The target is a DNA-binding helix-turn-helix protein from the Terrabacteria group, possibly just one domain of it.

Target sequence: MDYDKNYIEVAYNPEELNEIFIKEFISFRKENNLTQDLFSKYSGVSREKIARIECGTSSPSILSLLKILGPIGYTIKIEKVKNK

Starting minibinder: QSAADLSEEEKNAILDFGAKNATSEEMDLIIDAEGKIGRKRFRNAVADVVASKGSEEEKQELNALIDEYYPDKKEAEKAKKAVLKLIEEYLAAQ

All structures and binding outcomes here were predicted by computer modelling, and none was measured.

Trial 1 made R39F/R43F in the binder's third helix. R39 had formed a salt bridge with the target's E19, and R43 a hydrogen bond to the backbone of its C55. Relative to the starting design, predicted affinity was lowered. No reliable bound structure emerged, perhaps because phenylalanine can neither pair with a charge nor donate a side-chain hydrogen bond.

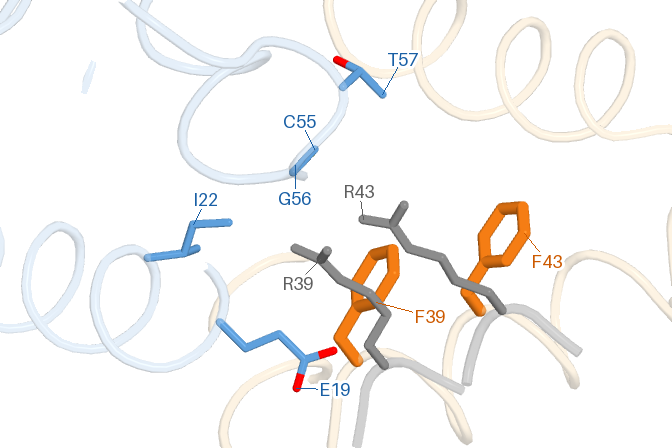
R39F/R43F near the target's E19 and C55, with old side chains gray, new ones orange and target residues blue. Here and below, any dashes link polar atoms that lie close in one sampled model; the text follows the consensus of the predictions, so the two can differ.

Trial 2 made D16E/M27T/D28Q. On the target, D16 had paired with R52 and hydrogen-bonded to T57, M27 had rested against Q36 and C55, and D28 had paired with R29. The model indicated impaired binding and could not place the binder with confidence. Lengthening one acid, neutralizing another and shortening the methionine could each have contributed.

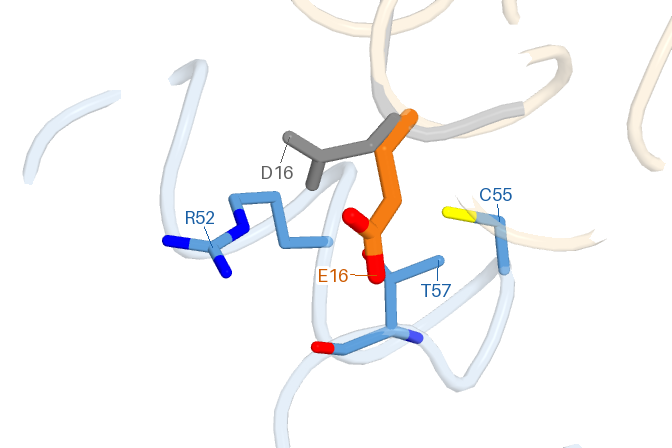
D16E near the target's R52 and T57, with the variant laid onto the earlier design's pose.

Trial 3 made L15F/S24N. L15 had only grazed the target's C55 and T57, while S24 had hydrogen-bonded to the backbone of its Q36. This binder was predicted to underperform the running best. Its placement was uncertain. Asparagine can still form hydrogen bonds, so the bulky ring at 15 was a plausible culprit, though it was not tested alone.

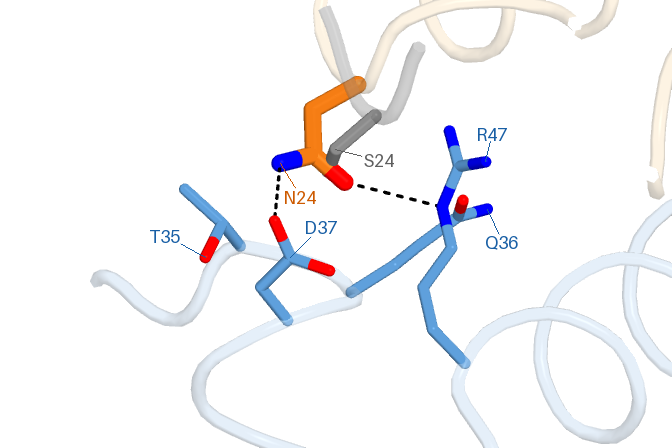
S24N near the target's Q36, D37 and R47.

Trial 4 made L15F/S24H, replacing the same lightly touching leucine and hydrogen-bonding serine. With these in place, the modelled binder appeared to fall short of the running best. Again there was no dependable pose. The shared L15F drew suspicion, although histidine might also have fitted poorly.

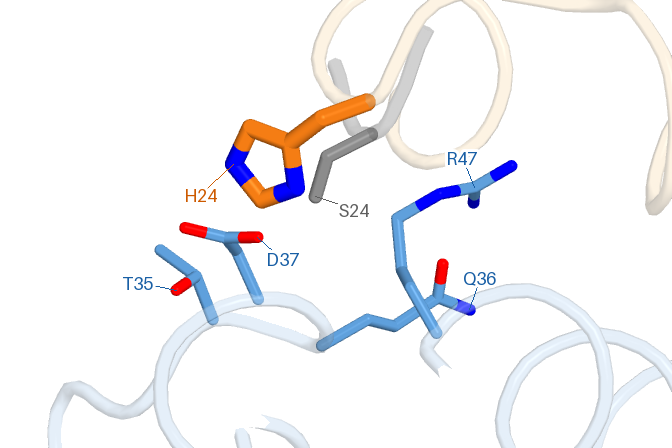
S24H near the target's Q36, D37 and R47.

Trial 5 made D16Q/K20Y in the first helix, where D16 had engaged the target's R52 and T57, and K20 had lain against its E48. Predicted affinity fell, and the binding mode was left unresolved. Both edits removed a charge that complemented a target neighbour, which may explain the loss.

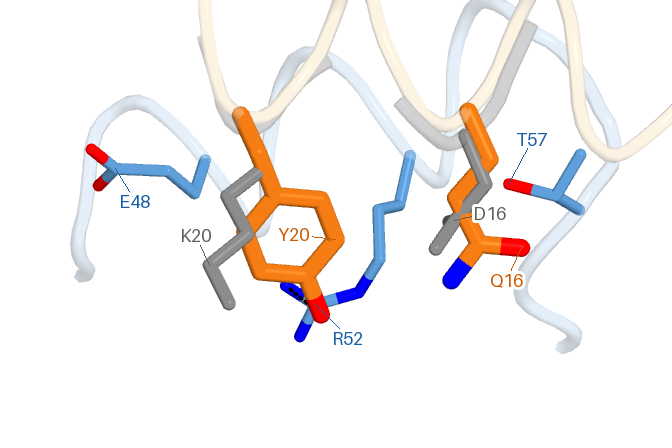
D16Q/K20Y near the target's E48, R52 and T57.

Trial 6 made I31K/R39E. I31 had packed against the target's I26 and E54, and R39 had paired with its E19. The model pointed to impaired binding, with no trustworthy complex. A lysine on a hydrophobic contact and an acid facing another acid were both plausible liabilities.

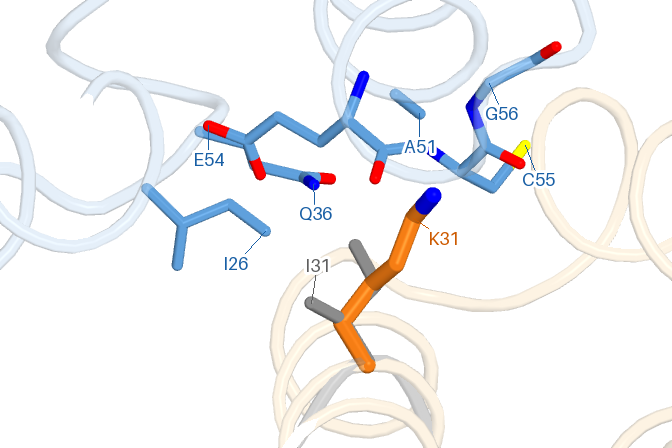
I31K near the target's I26 and E54, with the variant superimposed on the earlier design's pose.

Trial 7 made L15Q/A19V/R39E. Besides the light contact of L15 and the salt bridge of R39, this involved A19, which had sat against the target's A51 and R52 and hydrogen-bonded through its backbone to the target's R47. The variant bound less well than the running best in the prediction and found no convincing position. Branched valine may have crowded the alanine's site, but the charge reversal at 39 was also suspect.

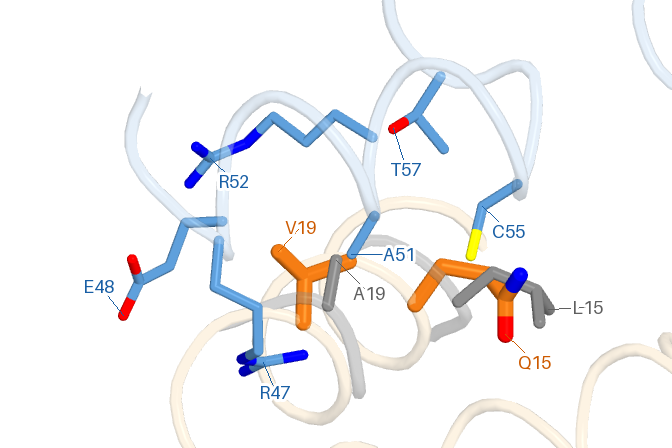
L15Q and A19V near the target's A51, R52, C55 and T57.

Trial 8 made A19T/S24D/D28E. The old residues had touched the target around A51, at the Q36 backbone and at R29, respectively. The modelled binder appeared to trail the running best, and its pose was unreliable. Threonine branches like valine, so crowding at 19 was again a possible cause.

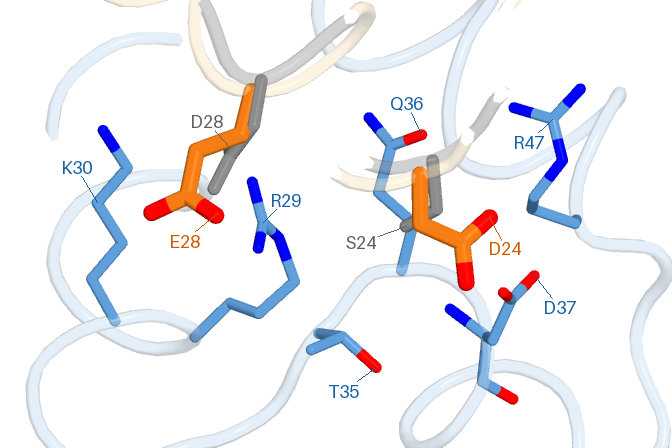
S24D and D28E near the target's R29, Q36 and R47, with the variant laid onto the earlier design's pose.

Trial 9 made A19F/I31V. A19 had nestled against the target's A51 and R52, and I31 against its I26 and E54. Computed affinity dropped, and no confident structure resulted. The ring may have been too large for its site, or valine too short to keep the packing.

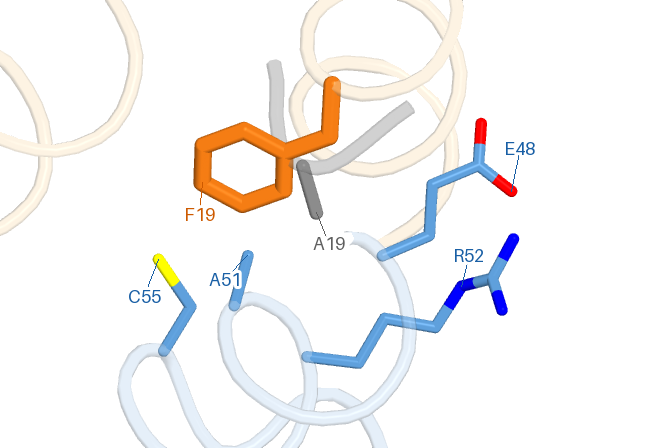
A19F near the target's A51 and R52.

Trial 10 made D16N/A19V, changing two residues that had both touched the target's R52. The prediction was impaired binding, without a settled pose. Asparagine kept the shape of aspartate but lacked its charge. Every enlargement of A19 had also fared worse, suggesting limited room, though each came with other edits.

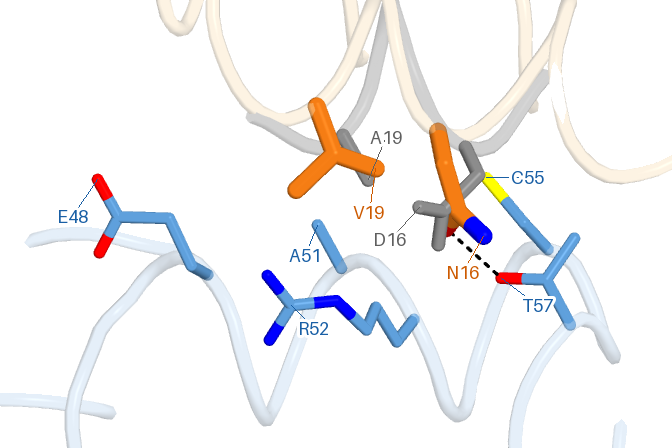
D16N/A19V near the target's A51, R52 and T57.

Trial 11 made M27L/D28Y. M27 had lain against the target's Q36 and C55, and D28 had paired with its R29 while sitting near its like-charged E54. This binder was expected to underperform the running best, which remained the starting design. Its placement was doubtful. Tyrosine could not preserve the salt bridge, and leucine may have fitted less well than flexible methionine.

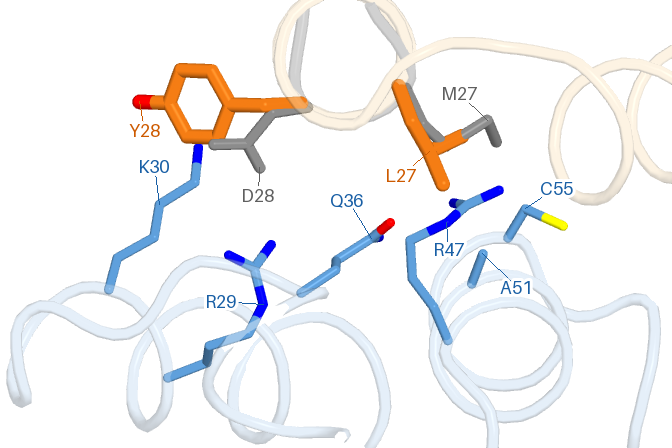
M27L/D28Y near the target's R29, Q36 and C55, with the variant superimposed on the earlier design's pose.

Trial 12 made S24D/E34Q. S24 had hydrogen-bonded to the target's Q36 backbone, and E34 had merely brushed its C55. The modelled binder appeared to outbind the running best by a wide margin, and both edits were carried forward. D24 formed a salt bridge with the target's R47 and a hydrogen bond to its D37 backbone. Q34 hydrogen-bonded to the target's C55 backbone, something an amide can do as a donor and a charged glutamate cannot. The binder's L15 and I31 also gained packing on the target's T57 and C55, respectively. Either edit, or both, could have driven the gain.

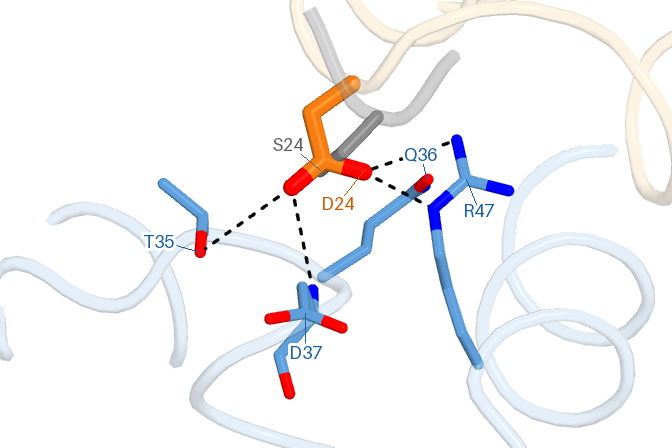
S24D near the target's Q36, D37 and R47.

Trial 13 made D28E/G35V/A64K. D28 had paired with the target's R29 near its E54, G35 had scarcely reached its K23, and A64 had made no lasting contact. Predicted affinity rose, and this became the running best. E28 kept the salt bridge and no longer sat close to the target's E54, while V35 packed against the target's I26. K64 made no steady contact. The binder's Q34 shifted its hydrogen bond to the target's E54 backbone, M27 traded the target's C55 for A51, and R39 gained the target's I22. Less repulsion and more hydrophobic contact were the likely benefits. With S24D and D28E both now accepted, A19T looked the likeliest problem in trial 8.

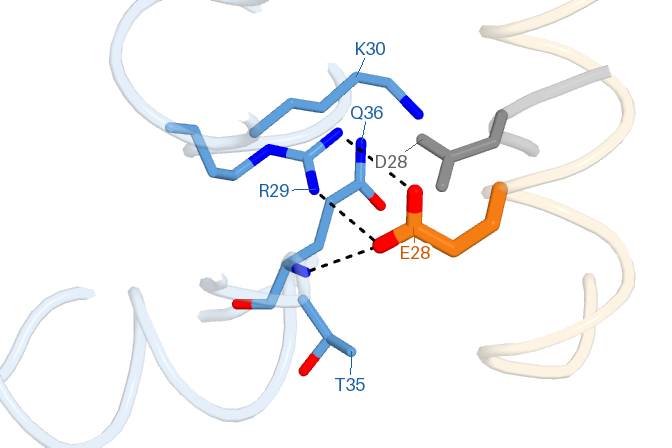
D28E near the target's R29, K30 and Q36.

Trial 14 made A13K/K20D/T23S. A13 had had no steady partner, K20 had rested on the target's E48, and T23 had grazed its R47. The model indicated greatly impaired binding, so the edits were dropped. D20 formed a salt bridge with the target's R52, while the contacts at 13 and 23 were unchanged. Despite some gains elsewhere, the binder's I31, Q34 and V35 lost their contacts with the target's C55, E54 and I26, respectively. An acid near the target's E48 may have shifted the binder, at a cost that one new salt bridge could not repay.

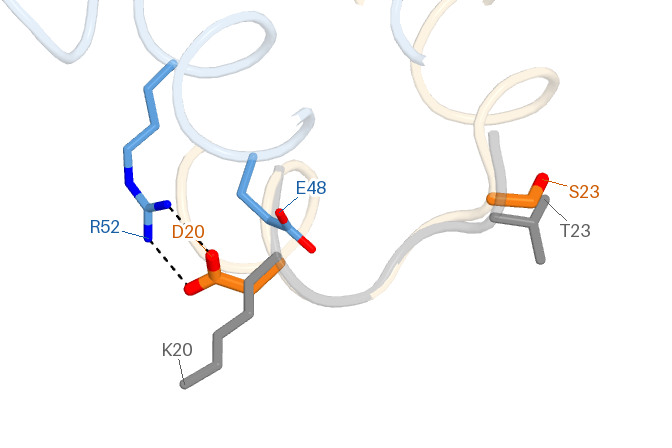
K20D/T23S with the target's E48 and R52.

Trial 15 made D24N/S52G. D24 had paired with the target's R47 and packed against its D37, whereas the binder's S52 had had no steady target contact. This binder was predicted to outperform the running best and replaced it. N24 gave up the salt bridge but packed against both target residues and hydrogen-bonded to the D37 backbone. The binder's A19 lost its backbone hydrogen bond to the target's R47. A neutral amide may have suited a site flanked by both charges, although G52, still without target contact, could have helped indirectly.

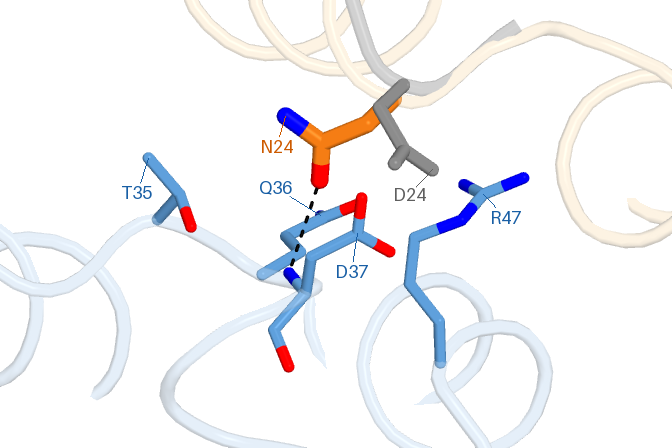
D24N near the target's D37 and R47.

Trial 16 made N12Q/D16G. N12 had leaned on the target's T57, and D16 had hydrogen-bonded to that residue and paired with the target's R52. The modelled binder appeared to underperform the running best, and neither edit was kept. Q12 preserved its contact, but G16 offered only a backbone hydrogen bond to the target's R52. The binder's A19 and N24 gained hydrogen bonds to the target's R47, but these apparently did not make up for losing the aspartate side chain.

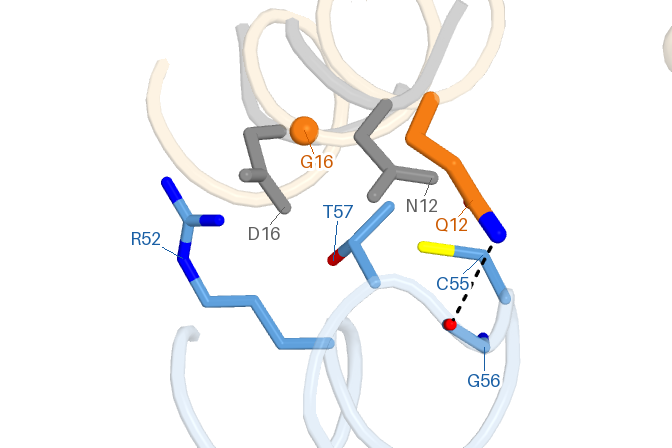
N12Q/D16G near the target's R52 and T57.

The best design overall came from trial 15 and carried S24N/D28E/E34Q/G35V/S52G/A64K. It had a confidently modelled interface and was predicted to bind far better than the start.

Final sequence: QSAADLSEEEKNAILDFGAKNATNEEMELIIDAQVKIGRKRFRNAVADVVAGKGSEEEKQELNKLIDEYYPDKKEAEKAKKAVLKLIEEYLAAQ

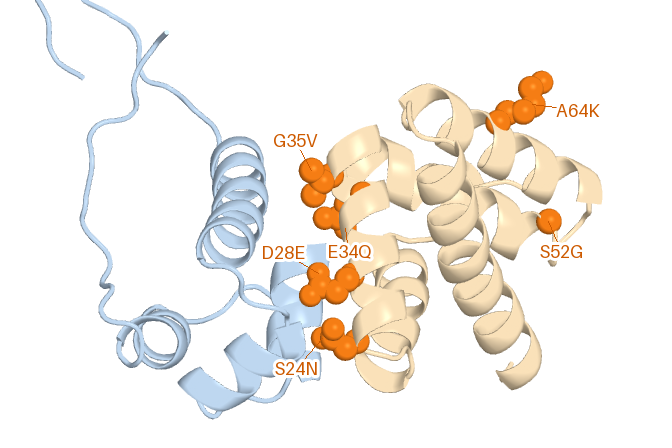
The final complex, with the target pale blue, the binder pale orange and side chains that differ from the start as orange spheres.

Taken together, the predictions favored a binder with complementary charges at three places: D16 facing the target's R52, E28 facing its R29, and R39 facing its E19. In the final model, the binder's D32 also paired with the target's K30. Hydrophobic side chains filled in the interface, with a small A19 and a flexible M27 on the target's A51, L15 on its C55, and I31 and V35 on its I26. Neutral amides at binder positions 24 and 34 suited the target's backbone at D37 and E54.

The predictions argued against enlarging the binder's A19, replacing its D16, L15 or R39, removing the negative charge at 28, or swapping K20 for an acid beside the target's E48. Because every trial combined edits, these preferences were inferred from groups of changes, and none was established for a single residue.